# Nanobody variants against a bacterial DUF4143 domain-containing protein

Target sequence: MAGPLFESLVTLTVRVAAQVHRARIGHLRTSRGDREIDLVVEGLDGQVVAIEVKLSATVGDADVRHLLWLRDQMPDDVADLVVVTTGKYAYRRPDGVAVIPLGLLGA

Starting nanobody, numbered sequentially along the chain: QLQLVESGGGLVQAGGSMRLSCAASRNIGDLPVGWHRQAPGKQRELVAKIARLSTYYADSVKGRFTISRDNTKNTVYLQMNSLKVEDTAVYYCAARDVFELQFYWGQGTQVTVSS

Structure prediction before any mutation:
């Protein structure tokens, strides 16, 4: 199960949920390419969930840095920051980022 | 590149009305745009936001302020009615394009409500 297949499964899952809720979904990068976020979902109210996808069970500070940067840029518009993993357990990091195994996404 | 320019601020008596304008340098379509304010000694706060199909108002301004958009003029307005001294602040507009990770702020316009 290669990393691209995992990312494709996560993207499909998020895309289906976005369609049901009439939300917009995209891969995000700045015009200079110095910031990237794997997936962003924007609801009709302009609230955003930003999602990083990691092929691992563990999440370190480097995995969340662009998510935290996004929250700092628009603190009134971010509903949640999420890292999707191959791990077993959902939890919240001290910085507020949710860690959600793919198996629990959408269930 | 997007520039935002606020205008319409000034001095007004309590109970009065004022309309702020946020002019964008290009078509911003349905991008979310918010009006924020910062009173002396306080943190900046969001007071109103217009998004694709919804608006938001802070409790302190609900029923008195109305945000609207005129895309033919690339302009977002904040109509402020029944103004109170507590509404005195620098008002900033902000727009963002989350899919390009771009965030834009104007330089602000002063609103002063005298009793």
């Amino acid at each position: 199960m290669a990393g691209p297949l995992f990312e494709s499964l996560v993207t499909l899952t998020v895309r289906v949920a976005a369609q049901v809720h009439r939300a917009r979904i995209g891969h995000l990068r700045t015009s200079r390419g110095d910031r990237e976020i794997d997936l962003v979902v924007e609801g009709l109210d302009g609230q955003v969930v930003a999602i990083e996808v990691k092929l691992s069970a563990t999440v370190g500070d480097a995995d969340v840095r662009h998510l935290l940067w996004l929250r700092d840029q628009m603190p009134d518009d971010v509903a949640d920051l999420v890292v999707v993993t191959t791990g077993k357990y959902a939890y919240r990091r001290p910085d507020g980022v949710a860690v959600i195994p793919l198996g629990l996404l959408g269930a | 590149q997007l520039q935002l320019v606020e205008s319409g601020g000034g001095l007004v008596q309590a109970g009065g009305s004022m309309r702020l304008s946020c002019a964008a340098s290009r078509n911003i379509g349905d991008l979310p745009v918010g009006w924020h304010r910062q009173a002396p000694g306080k943190q900046r706060e969001l007071v109103a936001k217009i998004a694709r199909l919804s608006t938001y108002y802070a409790d302190s301004v609900k029923g008195r302020f109305t945000i609207s958009r005129d895309n033919t003029k690339n302009t977002v307005y904040l109509q402020m009615n029944s103004l109170k001294v507590e509404d005195t602040a620098v008002y900033y507009c902000a727009a963002r394009d989350v899919f390009e990770l771009q965030f834009y702020w104007g330089q602000g316009t002063q609103v002063t409500v005298s009793s």

All structures and binding effects described here were computed, and would need experiments to confirm them.

## 1. K49Q, R52W and R96K

Together, K49Q and R52W in CDR2 and R96K in CDR3 underperformed the starting design in silico. The pose shifted, position 49 lost its salt bridge to target D77, and W52 made no steady contact. R96 had bridged target E42 and D77, whereas lysine reached only D77. Poorer charge pairing probably contributed.

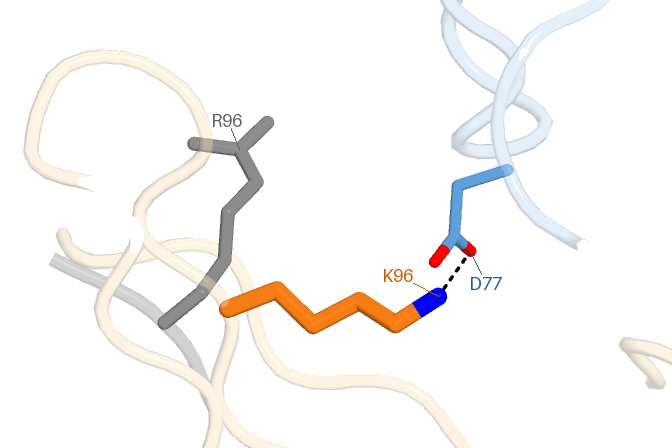
R96K by target D77, with the old binder laid onto the new pose (old side chain gray, new orange, target blue). Dashes in these pictures mark polar contacts in a single prediction; the description keeps to bonds found in a majority of the models.

## 2. L53E

The CDR2 replacement L53E outperformed the starting design in silico and became the running best. Glutamate preserved leucine's packing and backbone hydrogen bond with target L44 and added a salt bridge to target R22. Placing an acid beside that arginine was the likely benefit.

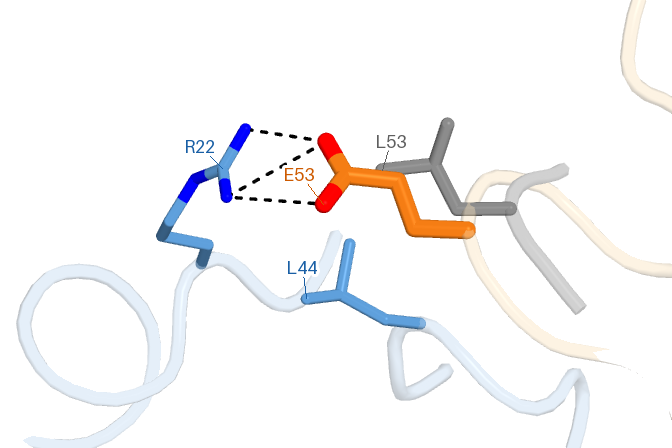
L53E beside target R22 and L44.

## 3. P32I, A51I and S54R

Combining P32I in CDR1 with A51I and S54R in CDR2 greatly underperformed the running best in silico. The small A51 and S54 had rested against target D45, while P32 grazed target E42 and G46. Larger residues may have crowded this loop, but no reliable pose was available to show it.

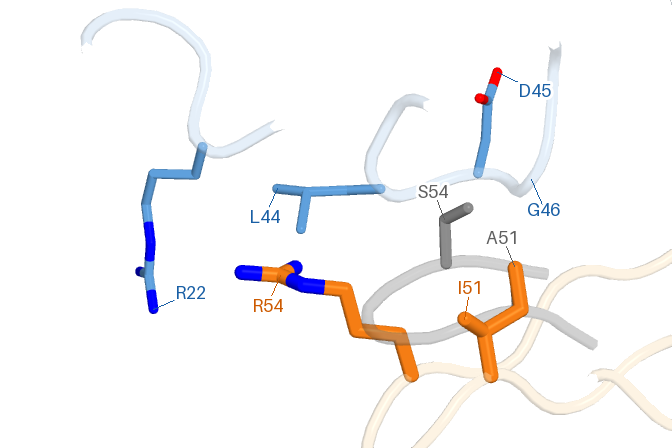
A51I and S54R near target R22, L44, D45 and G46.

## 4. A51S, R52H and F99T

The variant with A51S, R52H and F99T underperformed the running best by a wide margin in silico. It could not be placed with confidence. Previously, R52 had hydrogen-bonded to the backbone of target R22, and F99 in CDR3 had covered target R24, I25, G26, V40 and E42. Shortening either residue could have mattered, as could enlarging A51.

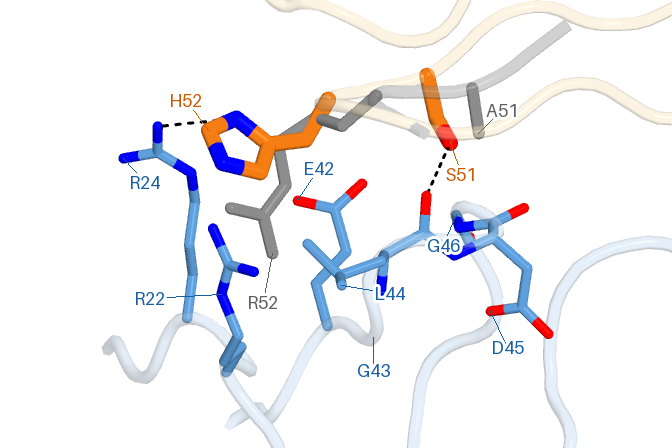
R52H and A51S near target R22, R24 and E42 to G46.

## 5. R96I, F99I and F103Y

In silico, the CDR3 replacements R96I, F99I and F103Y jointly underperformed the running best. In a shifted pose, position 96 exchanged its salt bridges for nonpolar contact with target V48 and M74, and I99 merely brushed target R24. Y103 gained a hydrogen bond to target Q73, apparently too little to compensate.

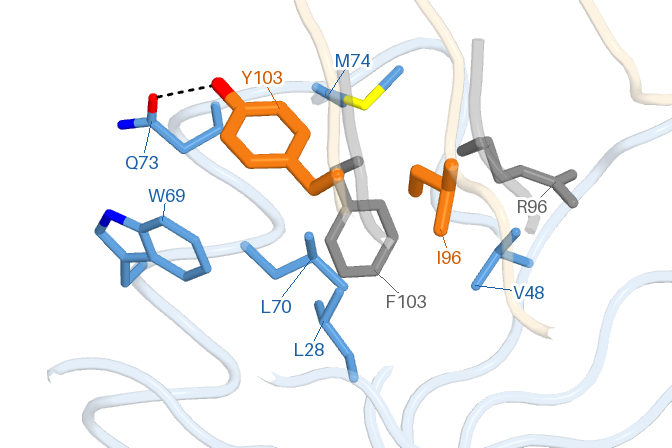
R96I and F103Y near target V48, W69, Q73 and M74, with the old binder laid onto the new pose.

## 6. F99Y

F99Y alone underperformed the running best in silico. Tyrosine hydrogen-bonded to the backbone of target R24 and stayed against I25, G26 and V40, but lost phenylalanine's packing with target R24 and E42. Accommodating the hydroxyl may have cost the ring its fit against these strands.

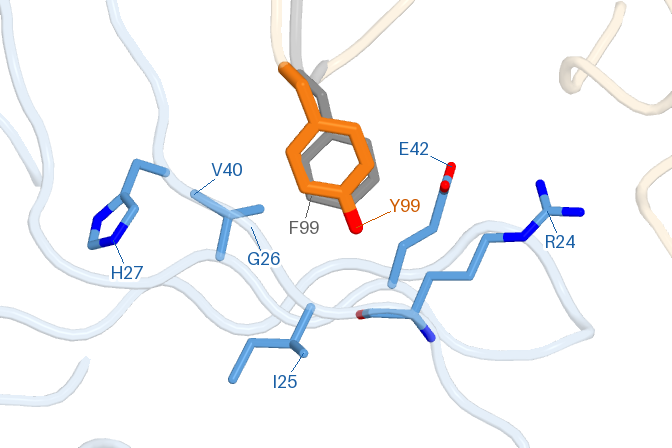
F99Y against target R24 to H27, V40 and E42.

## 7. F99I

Tested singly, F99I underperformed the running best severely in silico. Of the target surface that phenylalanine had covered, isoleucine retained only G26, suggesting that a short, branched chain could not substitute for a flat ring. The contacts did not establish why round 5, which included this replacement, had suffered less.

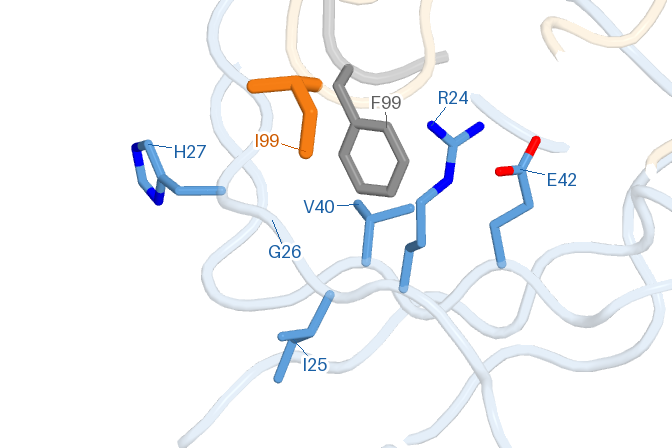
F99I against target R24 to H27, V40 and E42.

## 8. S54R, F99N and L101D

With S54R, F99N and L101D, the nanobody heavily underperformed the running best in silico. No dependable pose emerged. L101 in CDR3 had lain against target L28, T30 and W69, so polar residues at 99 and 101 plausibly removed hydrophobic packing, although the individual effects remained unresolved.

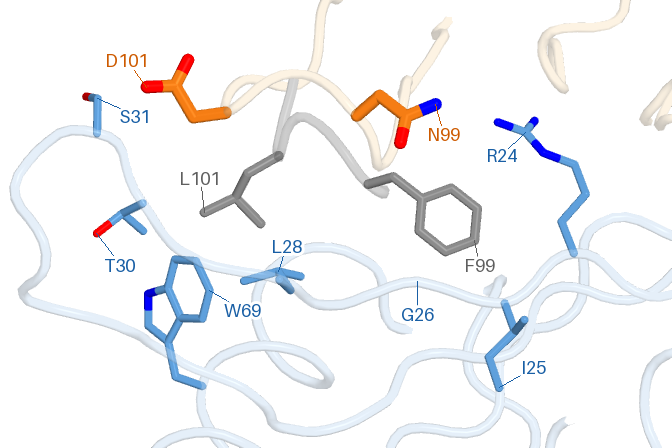
F99N and L101D, laid onto the earlier pose, near target R24 to G26, L28, T30 and W69.

## 9. P32K, E53D and F99L

The combination of P32K, E53D and F99L greatly underperformed the running best in silico. Its binding mode was uncertain. The shorter aspartate might have reached target R22 less easily, and leucine lacked the ring that had spanned the target strands, but none of the replacements could be blamed alone.

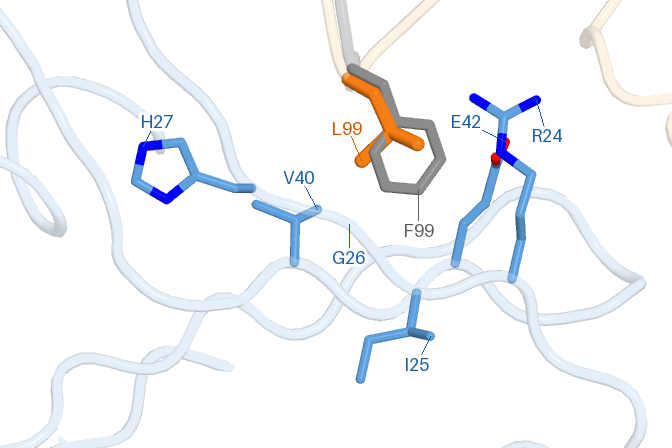
F99L beside target R24 to H27, V40 and E42.

## 10. K49A

K49A underperformed the running best in silico. Lysine had formed a salt bridge with target D77 and hydrogen bonds to target Q47 and the D45 backbone, whereas alanine scarcely reached target L44. The pose moved and other CDR2 contacts disappeared, suggesting that K49 helped position the loop.

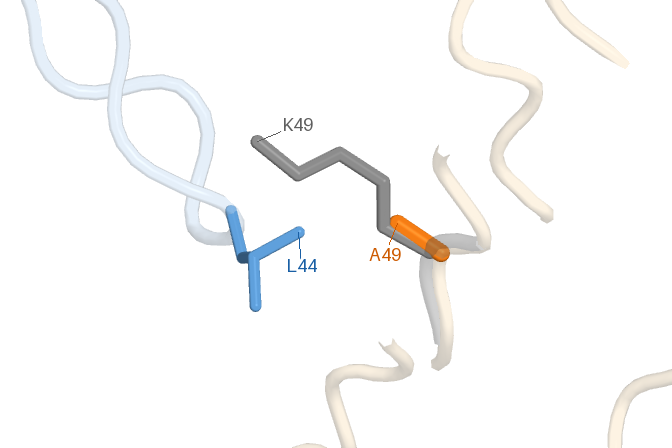
K49A by target L44, with the old binder laid onto the new pose.

## 11. P32K

On its own, P32K underperformed the running best in silico. Where proline had made little contact, lysine met target G46 and formed a salt bridge with D77. However, binder K49 lost its hydrogen bonds, and framework L46 left target D76. Another positive charge may have disturbed a site already served by binder K49 and R96.

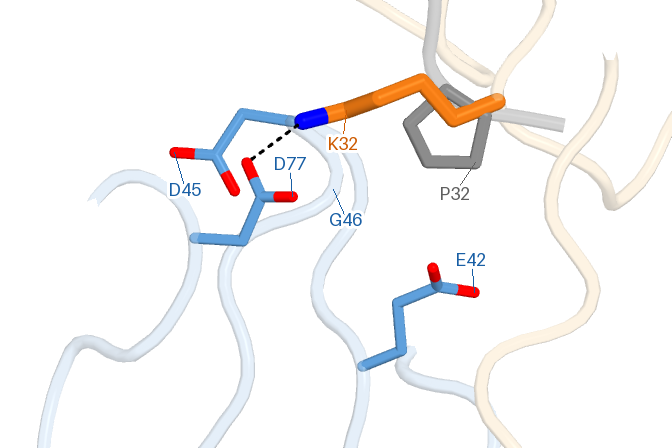
P32K among target E42, D45, G46 and D77.

## 12. K49S, R52M and F99V

The variant carrying K49S, R52M and F99V underperformed the running best by a large margin in silico. Its placement was unreliable. The likely cause was the combined removal of two basic side chains that had bonded to the target and the ring that had covered its strands.

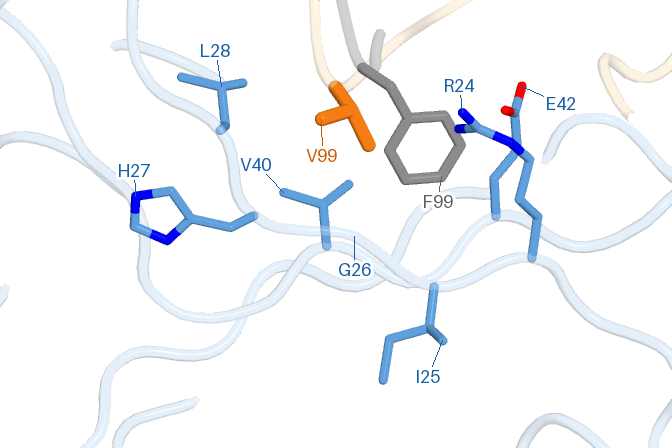
F99V near target R24 to L28, V40 and E42.

## 13. S54T

S54T roughly matched the running best in silico and was not retained. Threonine leaned on target D45 as serine had, so the extra methyl group seemed tolerated. A salt bridge appeared between binder D30 and target R24 without evident net benefit.

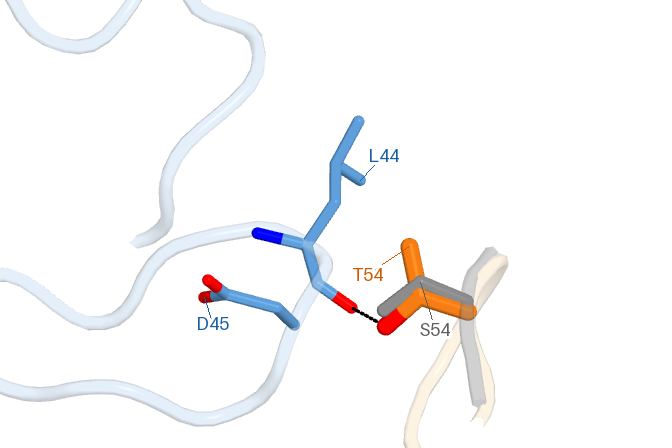
S54T beside target L44 and D45.

## 14. P32V, S54T and F103Y

Introduced together, P32V, S54T and F103Y underperformed the running best in silico. Contacts at 32 and 54 were unchanged, while position 103 kept target M74 but traded packing against Q73 for a hydrogen bond to D77. Binder R52 also lost its backbone bond to target L44. Since S54T alone had been neutral, P32V or F103Y seemed the likelier cause.

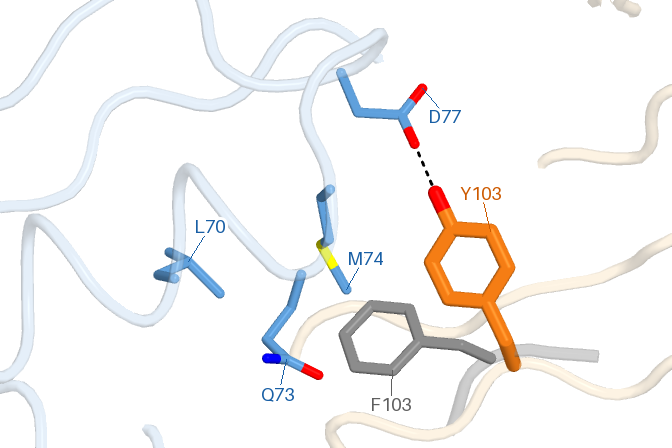
F103Y near target L70, Q73, M74 and D77.

## 15. L101V

L101V outperformed the running best in silico and was carried forward alongside L53E. Like leucine, the smaller valine contacted target L28, T30 and W69, while binder V98 lost contact with target V48. The contacts did not explain the gain.

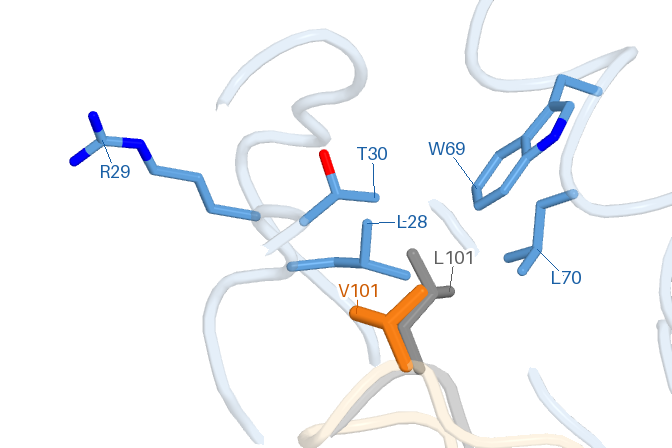
L101V against target L28, R29, T30, W69 and L70.

## 16. D30Y, S54K and V101G

In silico, D30Y, S54K and V101G together outperformed the running best, and all were retained. In CDR1, Y30 gave up the salt bridge to target R24 and made no stable contact, while K54 remained against the acidic target D45. G101 only skimmed the surface valine had occupied, but binder F99 gained a backbone hydrogen bond with target R29, and F103 reached target L70. Less bulk at 101 may have let CDR3 settle more favorably, consistent with round 15, although glycine's contribution was not isolated.

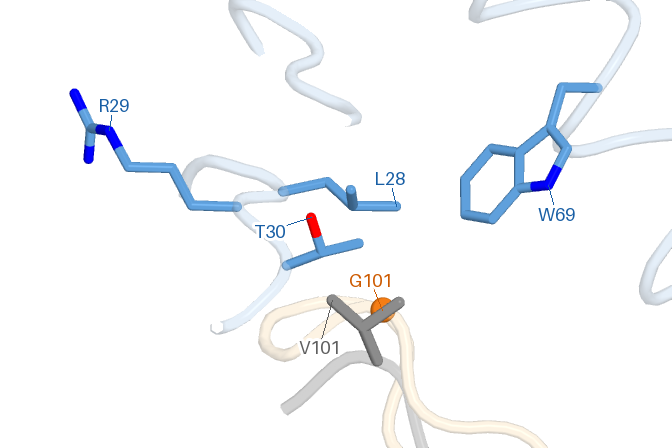
V101G beside target L28, R29, T30 and W69.

## What the target wanted from a binder

The best design, from round 16, carried D30Y, L53E, S54K and L101G relative to the starting nanobody, which it far outperformed in silico. Its interface was predicted with confidence.

Final sequence: QLQLVESGGGLVQAGGSMRLSCAASRNIGYLPVGWHRQAPGKQRELVAKIAREKTYYADSVKGRFTISRDNTKNTVYLQMNSLKVEDTAVYYCAARDVFEGQFYWGQGTQVTVSS

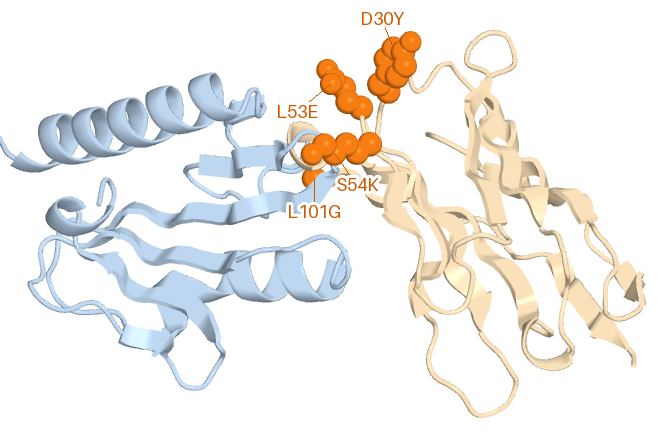
The final complex, with the target pale blue, the binder pale orange and side chains differing from the start as orange spheres.

The predictions favored complementary charges beside a hydrophobic patch. Binder K49 paired with target D77 and binder E53 with target R22, each supported by a single replacement. Binder R96 bridged target E42 and D77, and R52 bonded to the target backbone, although both were varied only in combinations. Phenylalanine was preferred at 99, against the target strands, while the nonpolar V98 and F103 met target L70 and M74.

The predictions also favored a residue smaller than leucine at 101, and tolerated serine, threonine or, in the final combination, lysine at 54. They argued against replacing F99, truncating K49 or adding lysine at 32, and less firmly against enlarging A51 or placing tyrosine at 103. New polar bonds were a poor guide by themselves, since several variants gained one and still underperformed in silico.